# Side-chain edits in a minibinder against LYR motif-containing protein 2

The target is LYR motif-containing protein 2 from the fungus Coemansia, or possibly one domain of it.

Target sequence: MTPTRANKGQPALSLQQFIQRGQVILMYRKYMRLTKQIPDKPSRREMREWIRGDFDRYRSESDPRRIEVLLAQASRQYKNMESGMFPIQ

Starting binder, 92 residues in four helices: SKKEEAKKYYEEMKRYADKLESPGEKEAIKYILKVLKIYAKLVVEEDSESEKEWNKNKKKLRKTINERLEFMKKEGSEDEVEFAAEEFEELL

The predicted pose of the binder on its target:
Amino acid sequence: MTPTRANKGQPALSLQQFIQRGQVILMYRKYMRLTKQIPDKPSRREMREWIRGDFDRYRSESDPRRIEVLLAQASRQYKNMESGMFPIQ
Amino acid sequence: SKKEEAKKYYEEMKRYADKLESPGEKEAIKYILKVLKIYAKLVVEEDSESEKEWNKNKKKLRKTINERLEFMKKEGSEDEVEFAAEEFEELL
């Protein structure tokens, strides 16, 4: 007998997709904590909205290889912002 | 096997978390690994004979996710909590 769980309650994501979601969540957290260093409240909010928009695009991507590339890009951008080489926008 | 695959991805997540080099992320990483362990059971048990066991693990997953969200409220901005809640809701 095939459990109804397989059709109704089956996991929405593969294990690989789930792991990548965890990585995205951790990266998003890193960005949000970094923006706390922005002293100007309107500027901090604008930067957070920009970051959220970028990460919402990860949610629409289903290809694990594409998400891996996006995470690598996010990591590089984080390091640039952390170093202070680019103005926080 | 799915069990071996789950162990592989669990270790991959640990390695990724270590590479982040973010000492303040220990608790966040701890909860993500906890959620991942439970989610891996759901994926492995997809071949399970027992709807009861699957439902039990799904309830445990939801409870663990809620615990994580409460923890994040202590350390994160509201945007961080909302983003994580949306990501976790998609899992269930």

The site runs from the target's N7 and K8, through a loop at G9 to S14, onto a helix presenting hydrophobic L15, F18, I19, I25 and L26. Target arginines R21, R29, R33, R52 and R59 add positive charge.

Structures and outcomes are all computed, not measured: we judge each edit by the interface of its predicted complex. Each step starts from the parent, the best design so far.

## Step 1

The binder is altered by E46→Y + E49→M, where E46 grazes target Q10 and P11 and E49 has no lasting contact. Its predicted grip tightens, and this becomes the parent. Both new residues make backbone hydrogen bonds to target K8, and Y46 lies along K8 to P11. The ring plausibly gives the loop a broader surface to rest on, though neither edit is tested alone.

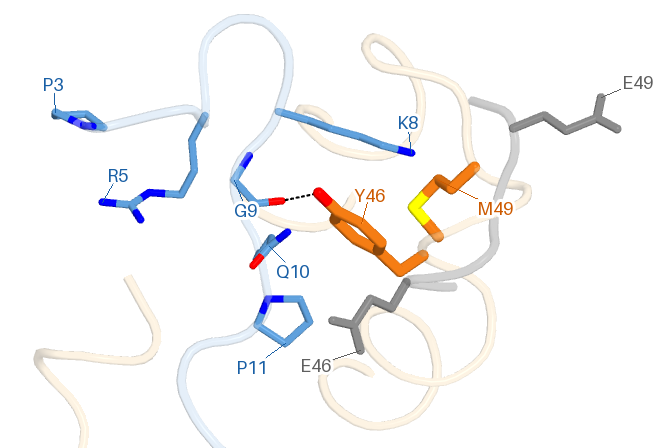
E46→Y + E49→M near target K8 to P11, with old side chains gray, new ones orange and target residues blue. In every panel, a dashed line is a polar contact in that particular model; the description keeps to bonds found in a majority of the models.

## Step 2

In E25→D + E87→Q, E25 only skims target R29 and K30, while E87 touches I25 and forms salt bridges with R21 and R59. The pair is predicted to improve binding and is carried forward. D25 bridges to target R29 and R33 and meets L26; Q87 gives up its salt bridges but stays against R21 and I25. The shorter acid may fit its arginines better, but we cannot divide the credit.

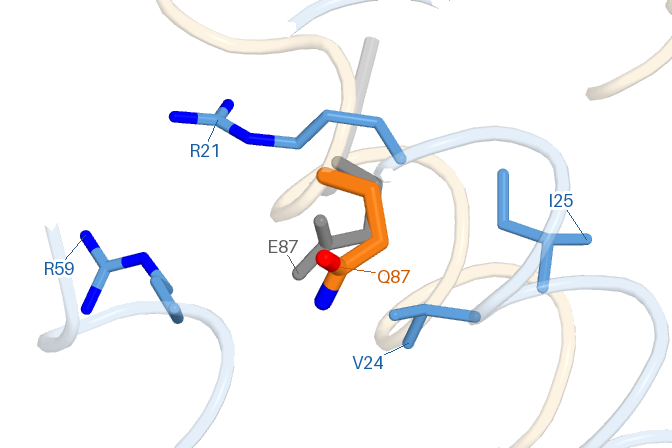
E87→Q with target R21, V24, I25 and R59.

## Step 3

V35→A trims a side chain resting on target F18. Applied to this binder, it is predicted to be highly beneficial, and it is kept. A35 hardly reaches F18, but binder L61, R68 and F88 now meet target F18, I25 and R21 respectively, while helix 1 sheds some contacts. Less bulk likely lets the bundle settle around the ring.

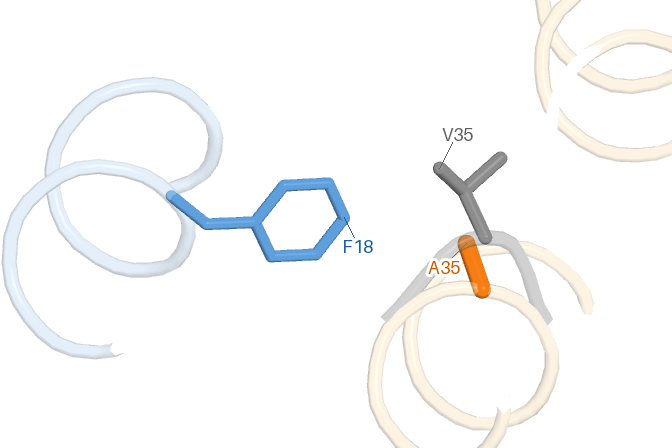
V35→A beside target F18.

## Step 4

A28→V enlarges a residue just brushing target R29. The variant's modelled grip loosens, so the parent stays. V28 makes only glancing contact with target L26 and R29, and binder R68 leaves target I25. The branched side chain may disturb how helix 2 sits while burying little.

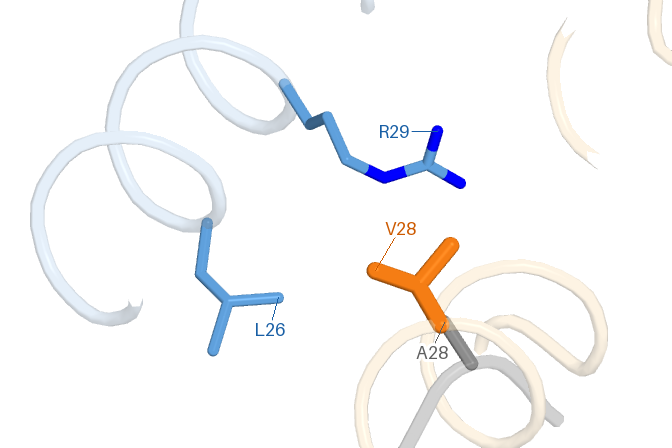
A28→V near target L26 and R29.

## Step 5

D79→F replaces an acid that hydrogen-bonds to target Y28 and pairs with R52. According to the structural model, it decreases binding, and D79 stays. The ring touches target V24, Y28, R52, F55 and R59, but this apparently cannot repay the lost polar bonds.

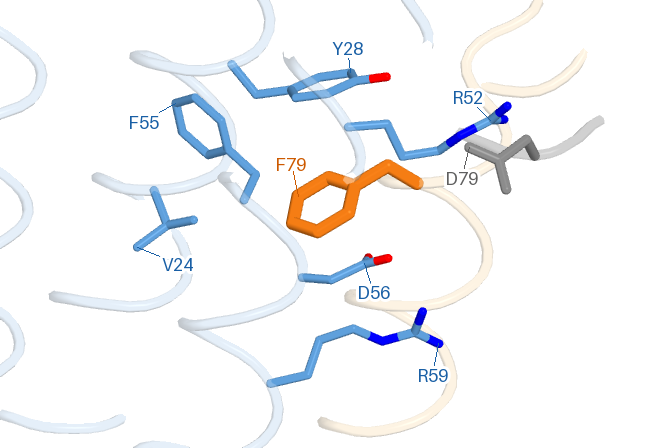
D79→F among target Y28, R52, F55 and R59, with the old binder laid onto the new pose.

## Step 6

L36→G + A40→Y alters a leucine lying on target F18 and I19 and an alanine against L15. The predicted grip is loosened, and the pair is dropped. Y40 still reaches only target L15, while G36 scarcely meets L15 and F18. Lost hydrophobic cover and a more flexible helix are plausible causes, though the tyrosine may contribute.

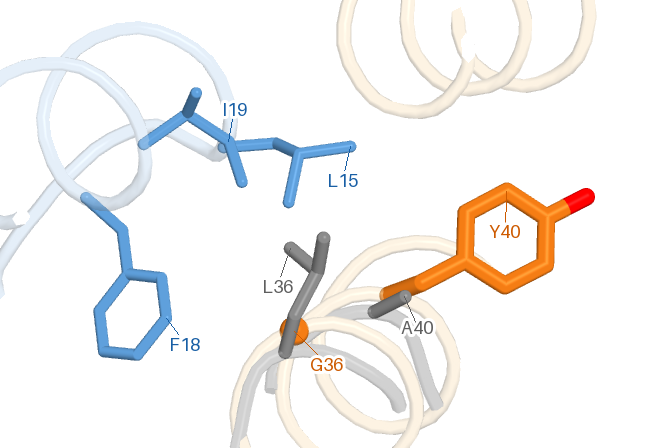
L36→G + A40→Y with target L15, F18 and I19.

## Step 7

In L36→I + Q87→W, L36 covers target F18 and I19, and Q87 contacts R21 and I25. The pair is expected to impair binding severely and is not kept. I36 retains its partners, while W87 trades target I25 for V24 and R59. Binder L61 loses target F18, and binder F88 loses R21, suggesting that one or both new shapes unseat the bundle.

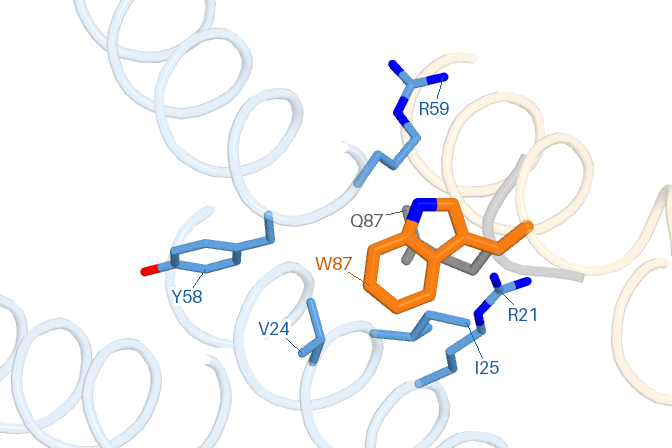
Q87→W with target R21, V24, I25 and R59.

## Step 8

L61→P changes a helix 3 residue touching target F18. It is predicted to be very detrimental, and the parent stands. The variant cannot be placed reliably on the target, so there are no contacts to read. Proline lacks the amide hydrogen a helix needs and may disrupt the fold.

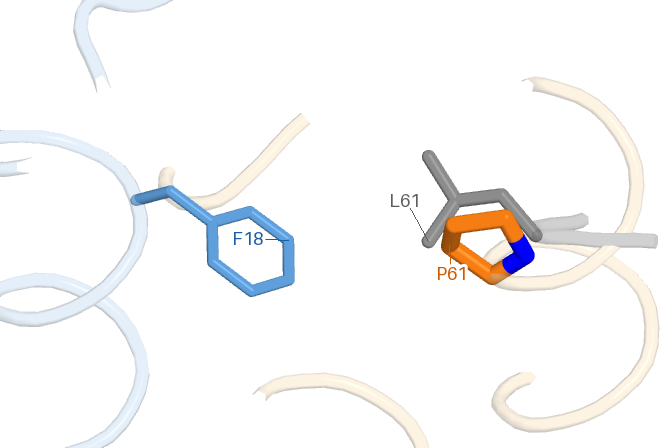
L61→P near target F18, with the variant laid onto the parent's pose.

## Step 9

D25→E + F83→I changes the acid bridging target R29 and R33 and the ring nestled among V24, I25, Y28, R52 and F55. The computed grip loosens sharply, and both edits are discarded. E25 merely grazes target K30, and I83 keeps only Y28 and R52. Lost salt bridges, lost packing or both could be responsible.

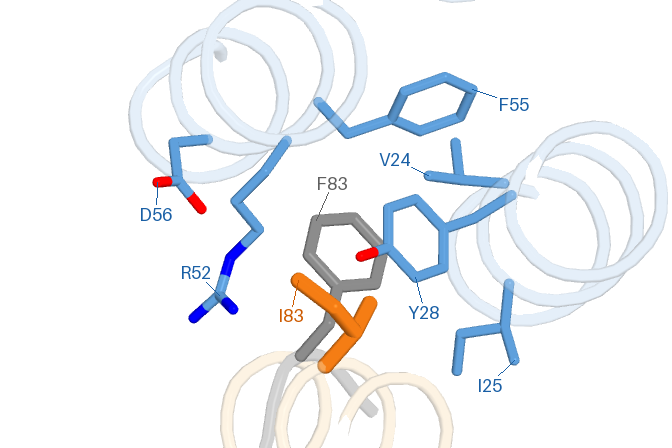
F83→I among target V24, I25, Y28, R52 and F55.

## Step 10

S22→D puts an acid on a loop where serine lightly touches target R33. In the model it decreases binding, so S22 stays. D22 does form a salt bridge with R33, which leaves the result poorly explained by its own contacts. It might compete with binder D25 for that arginine.

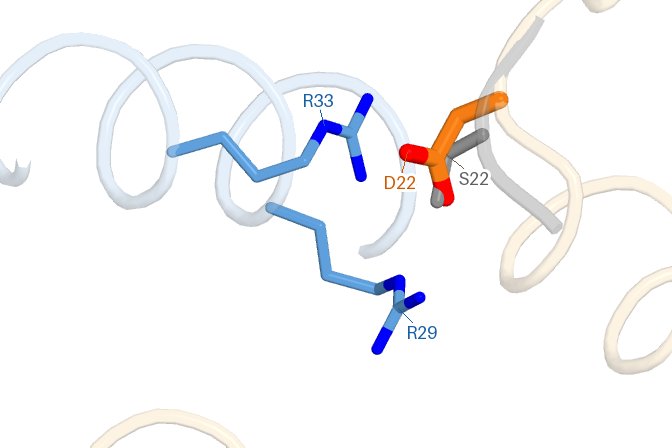
S22→D near target R29 and R33.

## Step 11

The binder is altered by E5→P, at a helix 1 position with no stable target contact. Its predicted grip loosens, and the edit is dropped. P5 only brushes target L15, so distortion of the helix seems likelier than a direct interface effect.

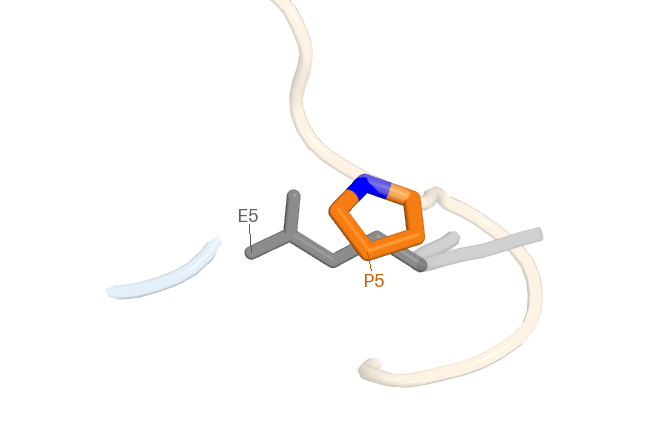
E5→P, with no target residue close enough to draw.

## Step 12

R68→M replaces an arginine leaning on target I25. It is expected to improve binding and joins the parent. M68 itself hardly touches I25, but binder E12 and M13 gain target I19, and M13 also gains G22, while binder L61 leaves target F18. Removing a positive charge may help, since in the starting design R68 sits close to target R29.

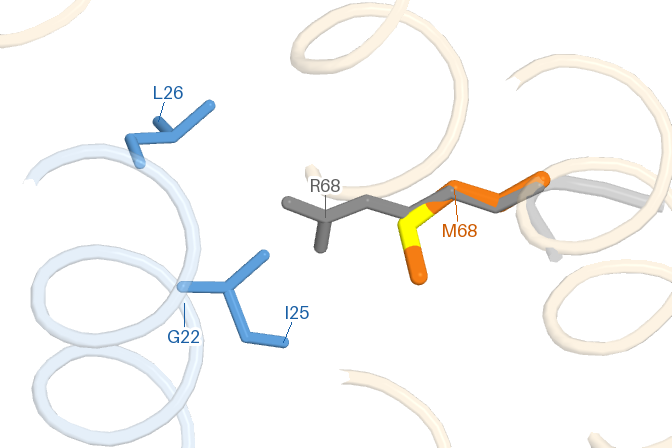
R68→M with target G22, I25 and L26.

## Step 13

A40→V enlarges a residue now in slight contact with target L15. It is predicted to be neutral for binding and is not adopted. V40 meets L15 more fully, but binder Y9, Y39 and V43 already cover that leucine, perhaps leaving little to gain.

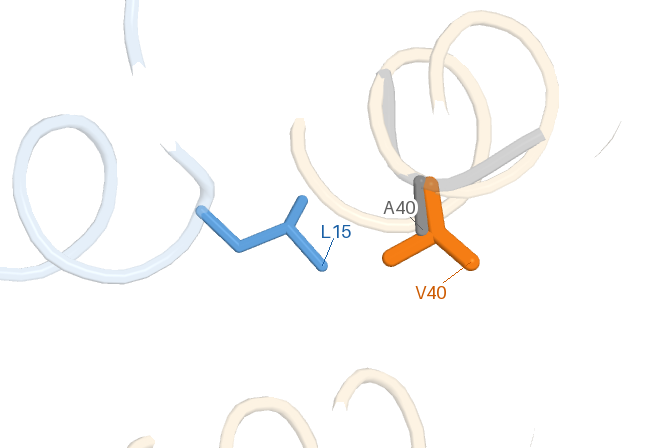
A40→V beside target L15.

## Step 14

E75→G removes an acid paired with target R29. The modelled grip neither tightens nor loosens appreciably, and the parent stays. G75 has no persistent contact, but binder D25 and E80 also pair with R29, which may make this bridge redundant.

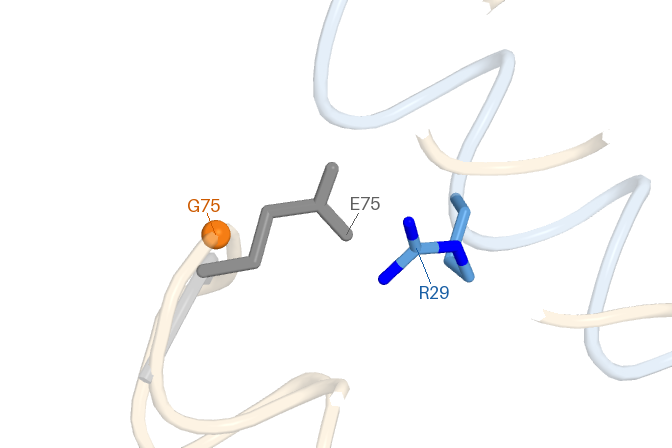
E75→G beside target R29.

## Step 15

Y9→N + Y46→R replaces two rings: Y9 covers target L15, Q16 and I19, and Y46 lines K8 to P11 with hydrogen bonds. According to the model, binding is essentially unaffected, and neither edit is kept. N9 holds only target I19, while R46 retains K8 and a bond to the G9 backbone despite K8's like charge. These remnants may suffice.

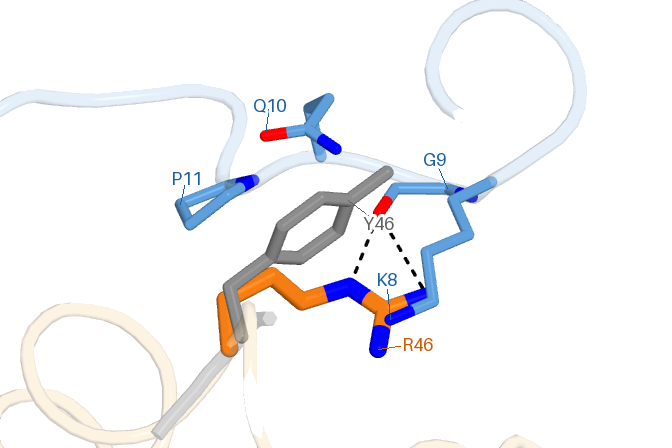
Y46→R along target K8, G9, Q10 and P11.

## Step 16

The binder is altered by E51→K, reversing a charge that rests against target N7. Its predicted grip stays about as it was, and E51 remains. K51 touches target N7 and K8, probably with enough exposure to water that charge matters little.

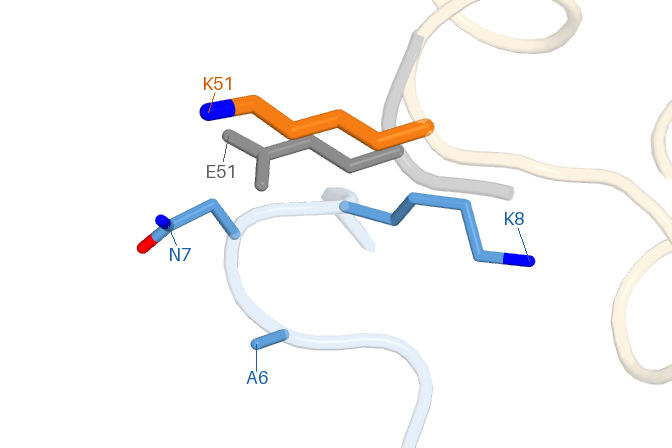
E51→K near target A6, N7 and K8.

## Step 17

In I32→L + Y39→F, I32 sits on target G22 and L26, while Y39 contacts L13, L15 and F18 and hydrogen-bonds to the A12 and L13 backbone. The pair is predicted to make no real difference to binding and is not carried forward. Both new residues keep the nonpolar contacts, suggesting that the ring matters more than its hydroxyl.

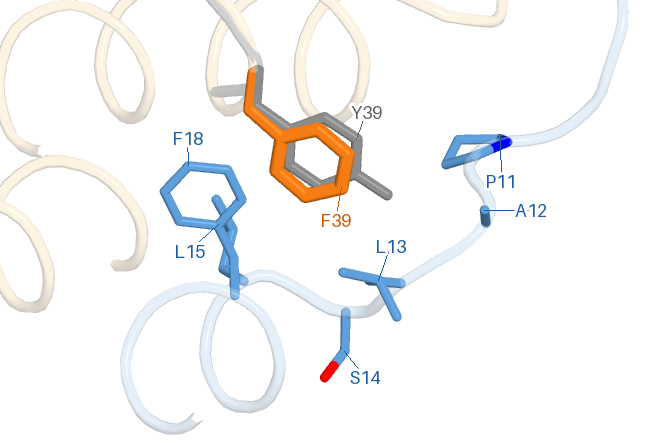
Y39→F with target A12, L13, L15 and F18.

## Step 18

Y9→N now comes alone, removing the ring over target L15, Q16 and I19. It is predicted to be neutral, and Y9 stays. N9 again touches only I19, so the ring looks dispensable, and step 15 is unlikely to hide two opposing effects.

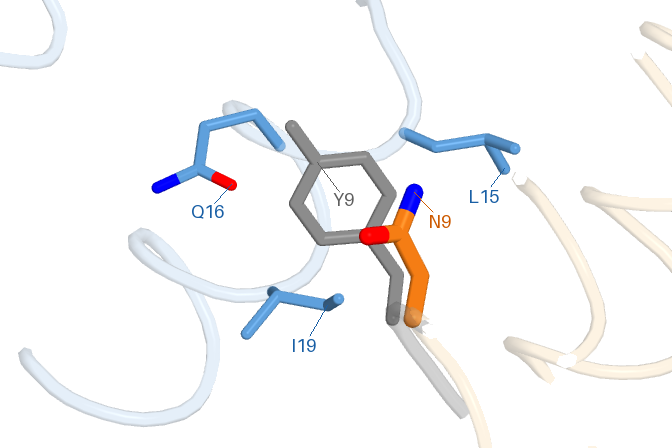
Y9→N with target L15, Q16 and I19.

## Step 19

Y46→R + E51→K changes the ring along target K8 to P11 and the acid beside N7. The variant's computed grip is about unchanged, and the parent stands. R46 keeps hydrogen bonds to target K8 and G9 and touches P11, while K51 meets K8. Those bonds involve backbone atoms, which may explain the tolerance.

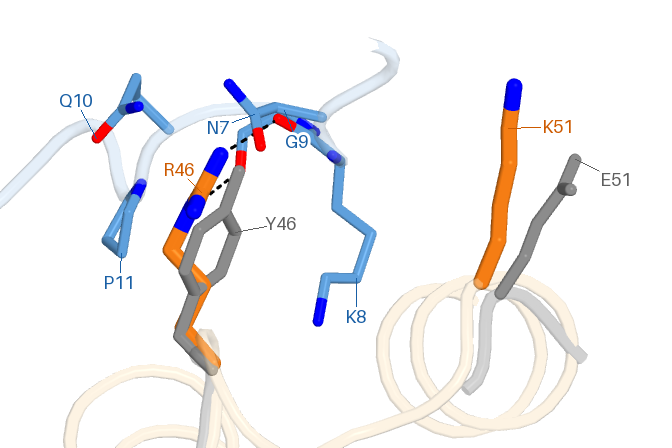
Y46→R + E51→K along target N7 to P11.

## What this target wants

The best design carries E25→D + V35→A + E46→Y + E49→M + R68→M + E87→Q. It is predicted to bind far better than the start, with a confidently modelled interface.

Final sequence: SKKEEAKKYYEEMKRYADKLESPGDKEAIKYILKALKIYAKLVVEYDSMSEKEWNKNKKKLRKTINEMLEFMKKEGSEDEVEFAAEQFEELL

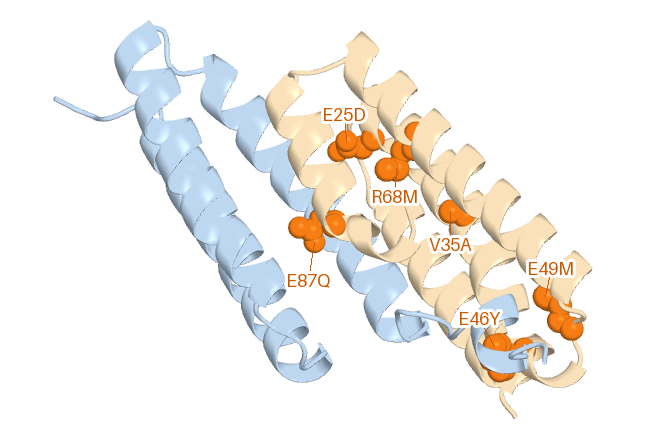
The final complex, target pale blue and binder pale orange, with side chains that differ from the start as orange spheres.

The predictions favor a closely fitted hydrophobic face against the target helix from L15 to L26. On the binder, that means alanine over valine at 35 and 28, an aliphatic residue at 32 and an aromatic ring at 39. L36 and F83 look worth preserving, although the evidence comes only from paired edits.

Toward the target's arginines, they favor aspartate at binder position 79 and methionine over arginine at 68, along with D25 and Q87, which are supported as a pair. Placement seems to count for more than total charge, since an acid at 22 costs predicted binding and the one at 75 is expendable.

Against the target's loop, the models prefer binder Y46 with M49 to two glutamates and tolerate arginine at 46. They also accept lysine at 51, asparagine at 9 and valine at 40. They argue against proline in the binder's helices and against trading the polar bonds at 79 for aromatic bulk.